Substitutions in a nanobody modelled against an Aquimarina DUF2147 protein

Target, a DUF2147 domain-containing protein from Aquimarina (possibly a single domain of it): MKNILLIISLFVYSVATAQKSTDNFEGNWKMEEGFIVHIDKEEKIFRGTIVKKNKVILENIAFENNQWTATLIKPKDGKKVNCTLLLEGQKLKVIVKKGFVSKTLTWSKQL

Starting nanobody (VHH): DVQLQASGGGSVQAGGSLRLSCVASQNVLSFLTMGWYRQVPGSQRERVALISNTVIIYAGSVEGRFTISRDNAKNSIYLQMNNLKPEDSAVYYCRAKKGREYWGQGTQVTVSS

Co-folded model of the target and the binder:
Amino acid sequence: MKNILLIISLFVYSVATAQKSTDNFEGNWKMEEGFIVHIDKEEKIFRGTIVKKNKVILENIAFENNQWTATLIKPKDGKKVNCTLLLEGQKLKVIVKKGFVSKTLTWSKQL
Amino acid sequence: DVQLQASGGGSVQAGGSLRLSCVASQNVLSFLTMGWYRQVPGSQRERVALISNTVIIYAGSVEGRFTISRDNAKNSIYLQMNNLKPEDSAVYYCRAKKGREYWGQGTQVTVSS
């Protein structure tokens, strides 16, 4: 009973948060670890850089099939993984799917 | 419309210094970001330094050697380039963002070994 209701809620939530090609990720975003990611749009291309490390963390940001896809570059080892970006108010969700499991990183807008 | 005028390029031996200037036709604090970019023939333009009201970012290859700054009274940003290397040779461009992107004319920097 409860599991069926949760599945229905997840589907409804996904539809309610549909992404737009005009979404703007520019700004400063605080990672849960406390680092700041600066996302800039240069010549119509978004790129995310960790400010203090001066390292690219988000690249290949593209709008395809009504969603934003990107490459996340893990700061510790430089390993690249595919992700989805979701802009929800003052939160930027970075969603990494692996098999049946997904991991969501939540970065908070900074002033 | 926004106009950006870059200057200060030139030729210098490795280990030398140069200071680039970029004068804007508007108050430099009104831009979301301003920055310096460089390009060698056959390559894409790369970000060297970026400045906003809240952050400064440098390319890893110039960190510790280059310093970006602003002077609101002169509507200018600067790039102080110290300990220059031959790899720093490029055309340097000033960029400002306020809704649209605005680019200055390039100024050539040539570092001889």
């Amino acid at each position: 009973m409860k599991n069926i209701l949760l599945i229905i809620s997840l589907f409804v939530y996904s539809v309610a948060t549909a992404q737009k090609s005009t979404d703007n990720f520019e700004g400063n975003w605080k990672m849960e670890e406390g680092f700041i990611v600066h996302i800039d749009k240069e010549e119509k291309i978004f790129r995310g850089t960790i400010v203090k490390k001066n390292k690219v963390i988000l690249e290949n940001i593209a709008f395809e099939n009504n969603q934003w896809t990107a490459t996340l570059i893990k700061p510790k080892d430089g390993k690249k993984v595919n992700c989805t970006l979701l802009l929800e108010g003052q939160k930027l969700k970075v969603i990494v799917k692996k098999g049946f499991v997904s991991k969501t990183l939540t970065w908070s807008k900074q002033l | 419309d926004v106009q950006l005028q870059a200057s200060g390029g030139g030729s210098v031996q490795a280990g030398g210094s140069l200071r680039l200037s970029c004068v804007a036709s508007q108050n430099v604090l009104s831009f979301l970001t301003m920055g310096w970019y460089r390009q060698v023939p056959g390559s894409q333009r790369e970000r060297v330094a970026l400045i906003s009201n809240t952050v400064i970012i440098y390319a890893g290859s110039v960190e510790g050697r280059f310093t970006i700054s602003r002077d609101n009274a002169k509507n200018s940003i600067y790039l102080q380039m110290n300990n220059l290397k031959p790899e720093d040779s490029a055309v340097y461009y000033c960029r400002a963002k306020k809704g649209r992107e605005y680019w200055g004319q390039g100024t050539q920097v040539t570092v001889s070994s």

The site lay mostly on target strands, including Asn28, His38, Asp40, Lys41, Glu42 and Thr49, with Glu26 and Glu43 in loops, Val51 in a helix and Asn54 just beyond it. The nanobody's CDR2 lay against the His38 and Val51 side, while CDR3 faced the acidic residues. In its framework, Tyr37 and Arg47 engaged target Glu42.

All structures and outcomes here came from computation, and none from an assay. Numbering is sequential along each chain, with no antibody scheme. Every substitution was in the nanobody, and each mutant was compared with the parent sequence, meaning the best design up to that point.

1. The substitutions p.Thr54Trp and p.Val55Gln, both in CDR2, gave a large predicted loss. Thr54 had hydrogen bonded to target Asn28, and Val55 had rested against target Val51. The mutant could not be placed reliably. A bulky indole may have crowded the site, or glutamine may have suited the nonpolar contact poorly.

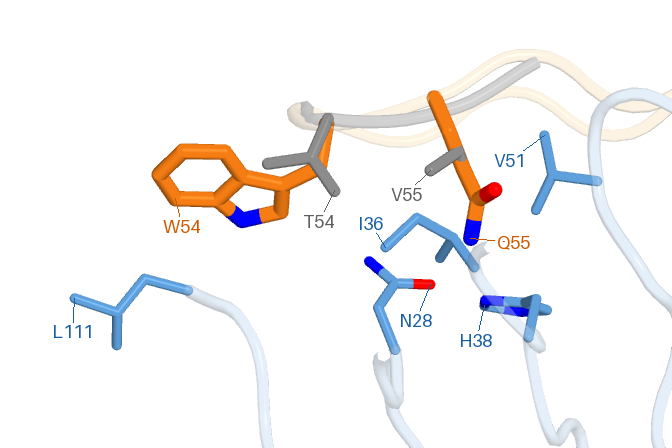
The p.Val55Gln and p.Thr54Trp mutant overlaid on the parent pose near target Asn28, His38 and Val51, with old side chains gray, new ones orange and target residues blue. The close-ups each come from a single predicted structure, whose polar contacts are dashed; the discussion ignores those that don't recur across predictions.

2. Combining p.Tyr58Met in CDR2 with p.Arg95Gln in CDR3 was strongly disfavored by the calculation, leaving no dependable complex. Tyr58 had made a backbone hydrogen bond to target Asn54, which methionine could in principle retain. Arg95 had formed a salt bridge with target Asp40 and bonded to the target's Lys41 backbone. Neutral glutamine cannot replace that bridge, making it the likelier culprit.

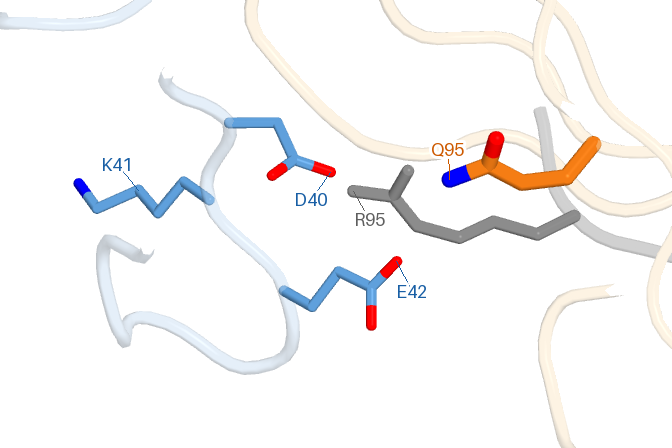
The p.Arg95Gln substitution beside target Asp40, Lys41 and Glu42.

3. With p.Leu50Phe and p.Ile57Leu in CDR2, the nanobody was predicted to bind far more weakly. Both original residues had packed against target His38, and Ile57 also against target Thr49 and Val51. No trustworthy pose emerged, although both replacements were hydrophobic, which suggests that shape mattered on this patch.

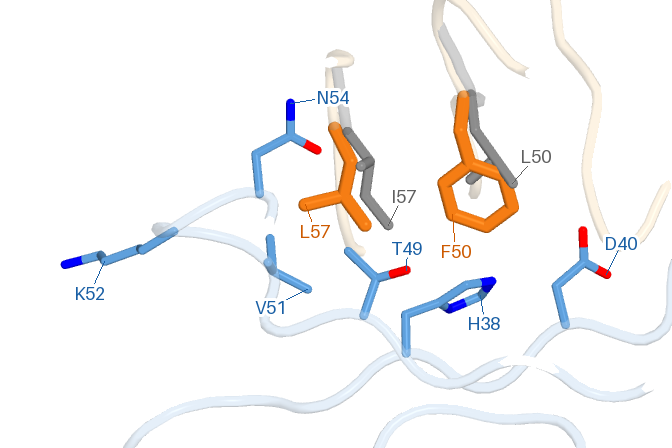
The p.Ile57Leu and p.Leu50Phe substitutions overlaid on the parent pose near target His38, Thr49 and Val51.

4. The pair p.Ala59Ile and p.Lys97Glu was predicted to be severely damaging. Ala59 in CDR2 had no consistent target contact, whereas Lys97 in CDR3 had a salt bridge to target Glu26 and a hydrogen bond to the target's Lys41 backbone. The mutant's placement was uncertain, plausibly because a new negative charge faced an already acidic surface.

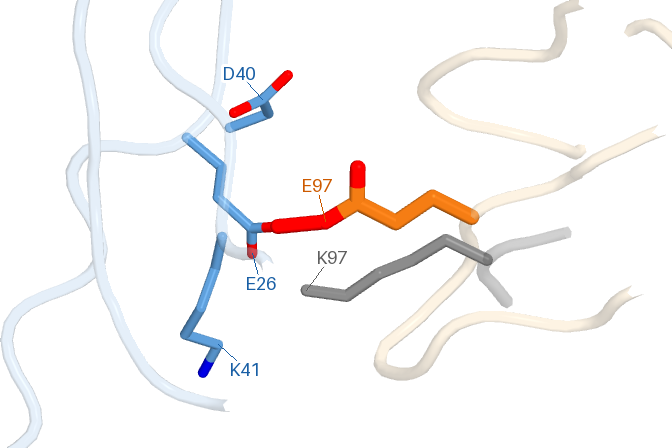
The p.Lys97Glu substitution with target Glu26, Asp40 and Lys41.

5. Next came p.Val55Gly in CDR2 and p.Glu101Tyr in CDR3, a large predicted loss with no credible docking arrangement. Glycine removed the side chain that had met target Val51. Glu101 had lain against target Glu42 and Glu43 and hydrogen bonded to the latter's backbone, a fit that a large ring may have upset.

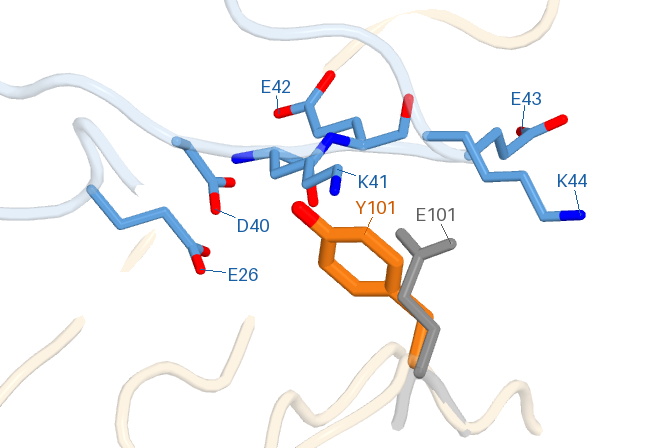
The p.Glu101Tyr substitution overlaid on the parent pose near target Glu42 and Glu43.

6. The calculation heavily disfavored the CDR2 combination p.Leu50Pro, p.Ile56Met and p.Ala59Phe. Ile56 had only grazed target Val51 and Ala59 had no regular partner, but Leu50 had packed against target His38. Proline there could have disturbed both that contact and the local backbone, though no reliable structure was available to show it.

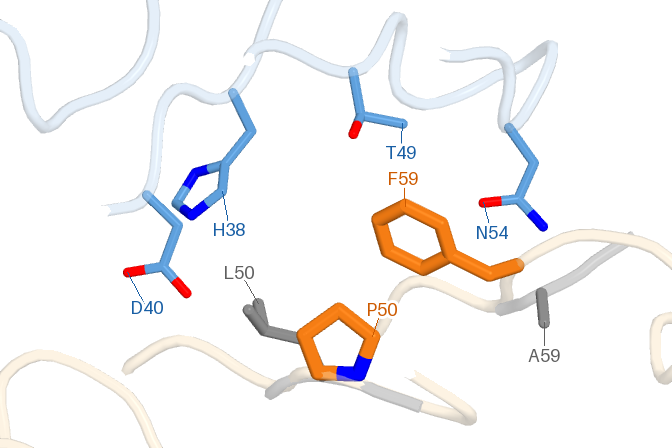
The p.Ala59Phe and p.Leu50Pro substitutions overlaid on the parent pose near target His38, Asp40, Thr49 and Asn54.

7. A mutant with p.Leu32Phe in CDR1, plus p.Lys97Asn and p.Arg100Gly in CDR3, gave a predicted gain. Leu32 had scarcely reached target Glu26, whereas Phe32 spread across target Glu26, Gly27, His38 and Asp40. Asn97 exchanged the lysine's salt bridge and backbone contact for hydrogen bonds to target Glu26 and Asp40. Position 100 had no steady contact either way. Nanobody Thr33 also gained a hydrogen bond to target Asp40, and nanobody Trp103 packed against target Glu43. Broader packing and new polar contacts probably both helped, and all three substitutions entered the parent sequence.

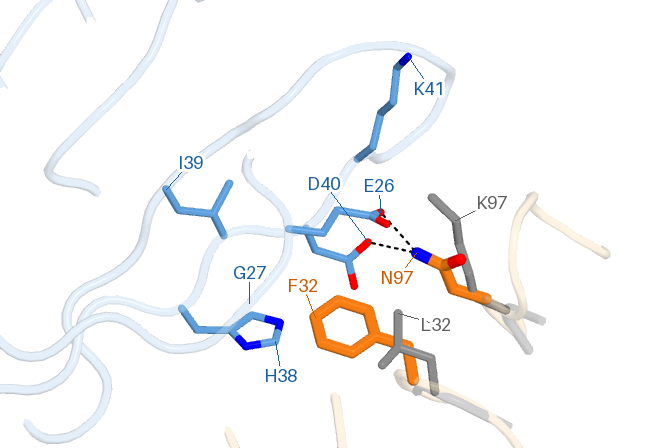
The p.Leu32Phe and p.Lys97Asn substitutions among target Glu26, Gly27, His38 and Asp40.

8. Together, p.Leu50Gly, p.Tyr58Trp and p.Arg95Tyr were predicted to be highly damaging, and the binding mode became uncertain. Glycine removed the side chain that met target His38, tyrosine removed the charge paired with target Asp40, and tryptophan added bulk near target Asn54. Any of these could have contributed.

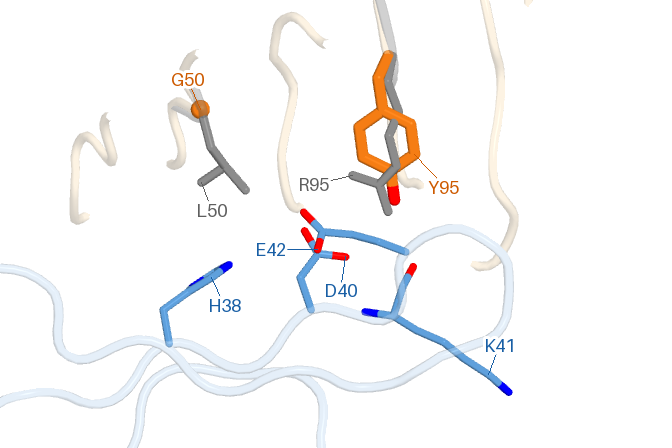
The p.Arg95Tyr and p.Leu50Gly substitutions overlaid on the parent pose near target His38, Asp40 and Lys41.

9. The mutant carrying p.Ile57Leu, p.Tyr58Phe and p.Asn97Leu was predicted to bind much more weakly. Leucine's side chain could not make Asn97's hydrogen bonds to target Glu26 and Asp40, and it put a nonpolar group beside carboxylates. The CDR2 changes looked milder, but without a convincing pose their share could not be judged.

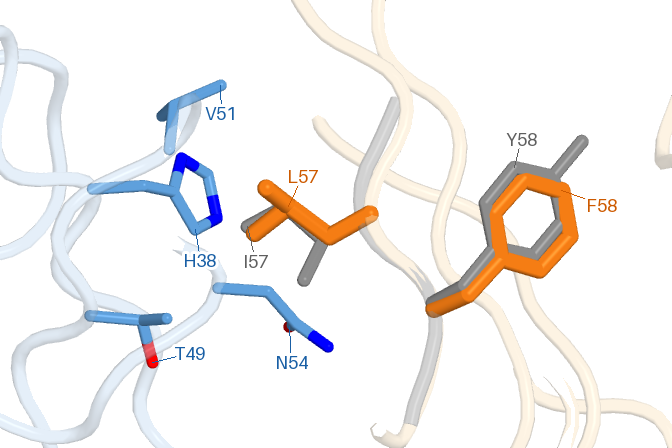
The p.Ile57Leu and p.Tyr58Phe substitutions overlaid on the parent pose near target His38, Val51 and Asn54.

10. Pairing p.Tyr58Phe with p.Arg95Leu produced a steep predicted loss and no well-defined complex. Position 58 lost only a hydroxyl, while position 95 lost the group that bridged to target Asp40 and bonded to the target's Lys41 backbone. Glutamine, tyrosine and leucine at 95 had now each accompanied a large loss. That pointed to arginine's importance, although position 58 had changed each time too.

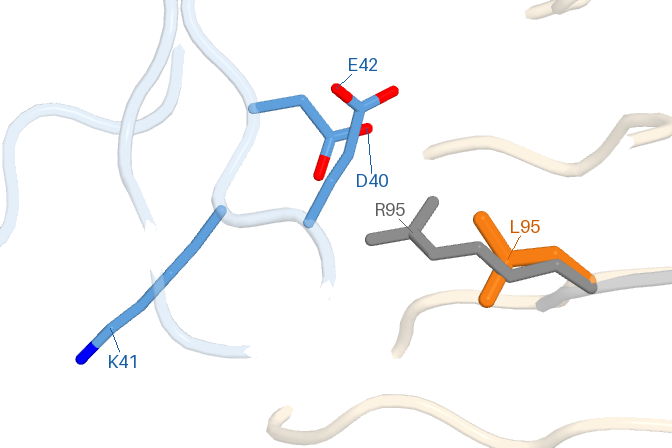
The p.Arg95Leu substitution overlaid on the parent pose beside target Asp40, Lys41 and Glu42.

11. The substitutions p.Ile57Leu and p.Tyr58Val were disfavored by the calculation. Leu57 still packed against target His38, Thr49 and Val51, and Val58 kept the backbone hydrogen bond to target Asn54. With the same partners retained, the contacts did not explain the loss.

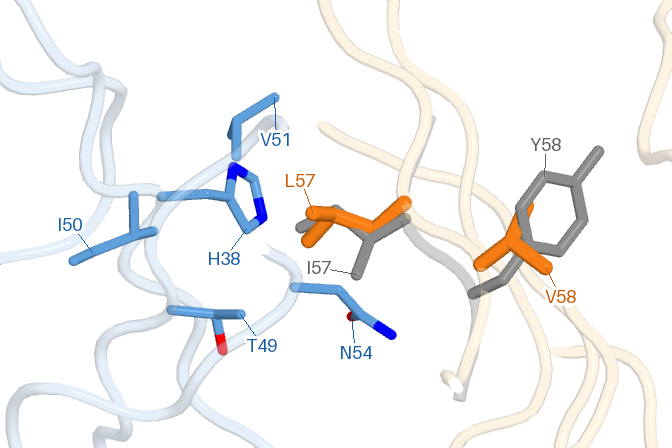
The p.Ile57Leu and p.Tyr58Val substitutions with target His38, Thr49, Val51 and Asn54.

12. Introducing p.Thr33Ser in CDR1 with p.Tyr58Arg in CDR2 was predicted to be advantageous. Serine shed a methyl group but kept the hydrogen bond to target Asp40, and Arg58 preserved the backbone bond to target Asn54. The unchanged contacts offered no clear reason for the gain. Both substitutions were carried forward.

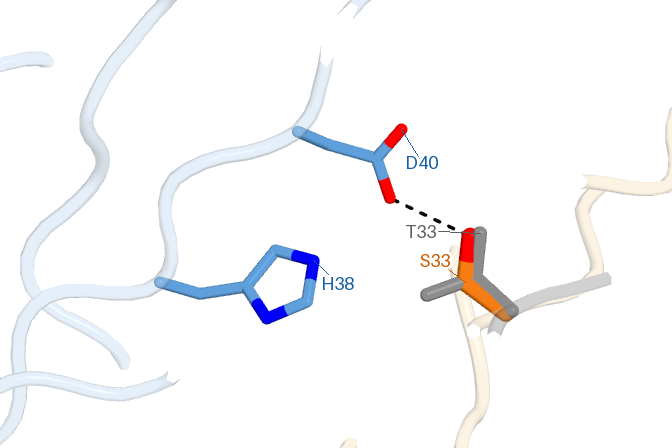
The p.Thr33Ser substitution next to target His38 and Asp40.

13. For p.Leu50Lys with p.Ile56Phe, the predicted loss was large, and the nanobody had no reliable position on the target. Leu50 had been packing against target His38 and Asp40, while Ile56 only brushed target Val51 and Asn54. Lysine might seem a match for the aspartate, but the position may have needed leucine's compact nonpolar shape. The added ring at 56 could also have interfered.

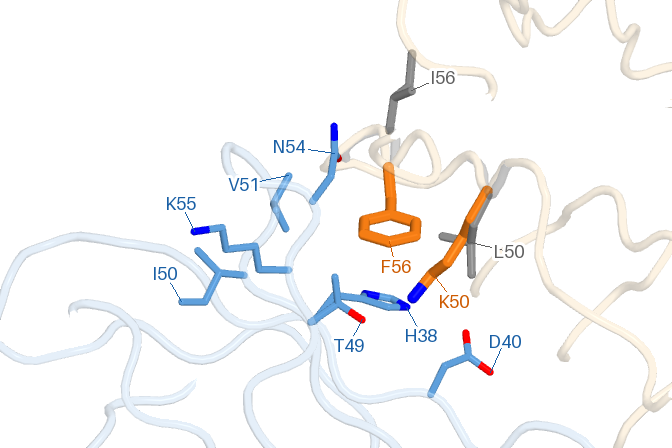
The p.Leu50Lys and p.Ile56Phe substitutions overlaid on the parent pose near target His38, Asp40, Val51 and Asn54.

14. The calculation strongly disfavored p.Phe32Tyr with p.Val55Leu. Phe32 had covered target Glu26, Gly27, His38 and Asp40, and Val55 had packed against target His38 and Val51. Each replacement was slightly larger, so crowding at either spot was plausible, but the modelled complex was too uncertain to confirm it.

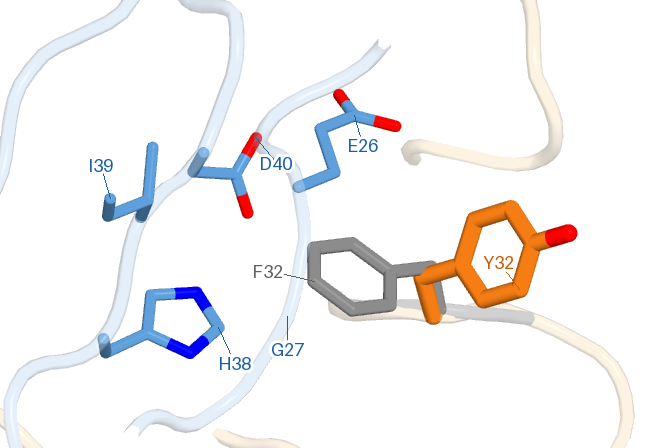
The p.Phe32Tyr substitution overlaid on the parent pose near target Glu26, Gly27, His38 and Asp40.

15. With p.Met34Val in CDR1 and the reversion p.Arg58Tyr, the nanobody was predicted to bind more tightly. Position 34 had no steady target contact before or after, and position 58 kept its backbone bond to target Asn54. Other CDR2 contacts shifted: Ser52 hydrogen bonded to target Asn28, while Asn53 packed against target Leu111 and bonded to its backbone. In exchange, Thr54 lost target Asn28, Val55 lost target His38 and Ile57 lost target Thr49. Val34 may have reseated the loop indirectly, though its effect was not isolated. This mutant became the parent sequence.

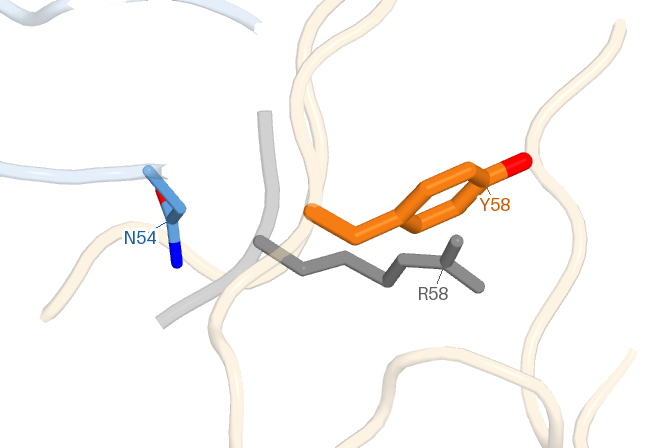
The p.Arg58Tyr substitution beside target Asn54.

16. The pair p.Leu29Ser in CDR1 and p.Ile56Asn in CDR2 was predicted to be tolerated, with essentially no change. Position 29 remained without a steady contact and position 56 still only skimmed target Val51, which probably explains why polar residues fitted. Nanobody Val55 lost its packing against target Asn28. The parent sequence was retained.

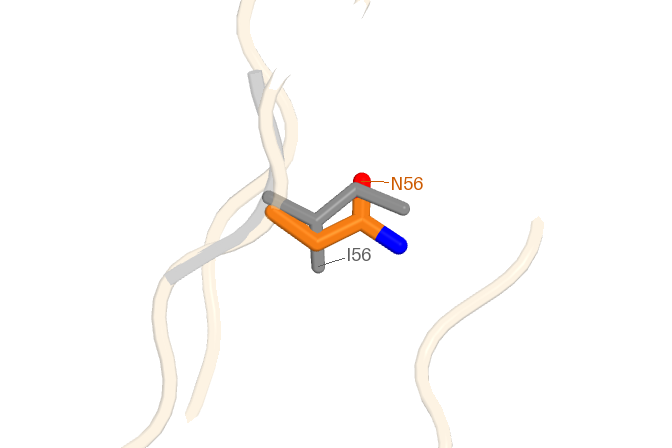
The p.Ile56Asn substitution, with no target residue near enough to be drawn.

17. Combining p.Asn53Gly with p.Ile56Asn was about neutral in the calculation. Gly53 gave up the packing and hydrogen bond with target Leu111, and Asn56 stayed marginal to target Val51. Nanobody Val55 again lost target Asn28, while nanobody Arg47 gained a hydrogen bond to target Asn54. The Leu111 contact therefore seemed dispensable or replaceable. Neither substitution was kept.

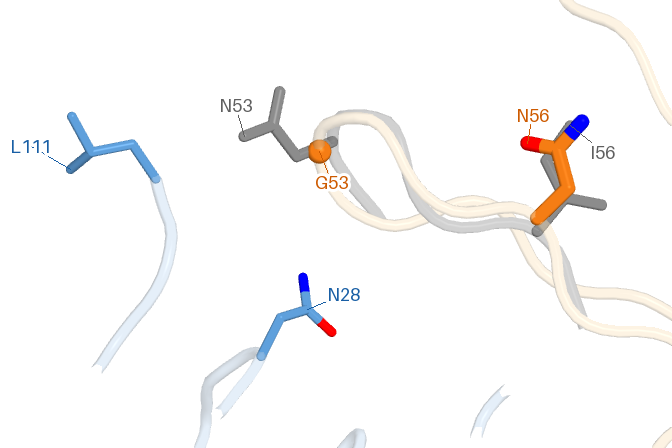
The p.Asn53Gly and p.Ile56Asn substitutions with target Asn28 and Leu111.

18. The substitutions p.Phe32His and p.Tyr58Gln gave a large predicted loss. His32 still packed against target Glu26, Gly27 and His38 and added a hydrogen bond to the target's Ile39 backbone, but no longer lay against target Asp40. Gln58 kept the backbone bond to target Asn54, and nanobody Asn53 stopped packing against target Leu111. A smaller, more polar ring may have covered the patch less well, though these modest changes did not fully explain the drop.

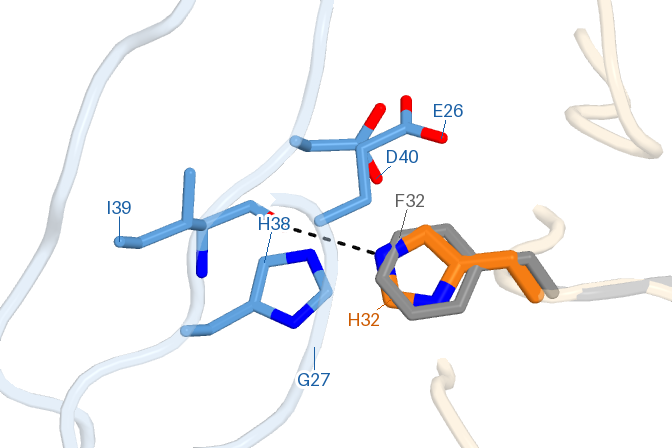
The p.Phe32His substitution among target Glu26, Gly27, His38, Ile39 and Asp40.

The best design was mutant 15, carrying p.Leu32Phe, p.Thr33Ser, p.Met34Val, p.Lys97Asn and p.Arg100Gly. It was a large predicted gain over the start, with a confidently modelled interface.

Its sequence: DVQLQASGGGSVQAGGSLRLSCVASQNVLSFFSVGWYRQVPGSQRERVALISNTVIIYAGSVEGRFTISRDNAKNSIYLQMNNLKPEDSAVYYCRANKGGEYWGQGTQVTVSS

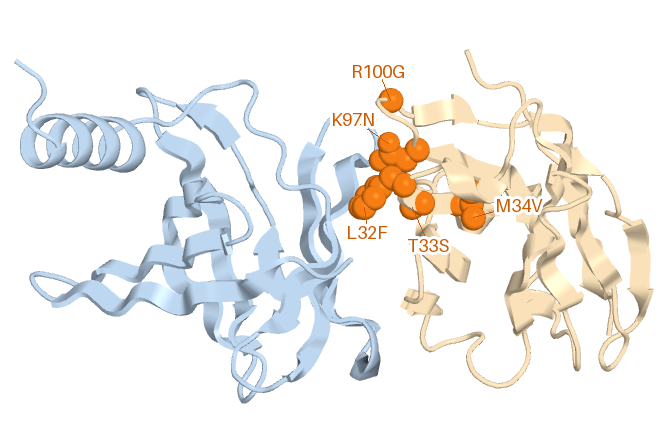
The whole final complex, with the target pale blue, the nanobody pale orange and side chains that differ from the start as orange spheres.

Since substitutions always came in groups, the preferences at single positions are inferences. Around target Glu26 and Asp40, the predictions favored hydrogen bond donors on the nanobody: Arg95 for the salt bridge, neutral Asn97 reaching both carboxylates, and a small hydroxyl residue at 33. Nanobody Tyr37, Arg47 and Glu101 held target Glu42 and Glu43, although the two framework residues were never varied.

Along target Gly27, His38 and Val51, the predictions favored closely fitted nonpolar side chains, namely nanobody Phe32, Leu50, Val55 and Ile57. Nanobody Ser52 bonded to target Asn28, and position 58 used its backbone to reach target Asn54, with tyrosine or arginine present in the favored designs. Nanobody positions 29, 53 and 56 had room for change.

The calculations argued against removing Arg95's charge, placing an acidic or hydrophobic residue at 97, or putting tyrosine at 101. They also argued against reshaping the nonpolar contacts at 32, 50, 55 and 57 in this design, where even conservative replacements accompanied predicted losses.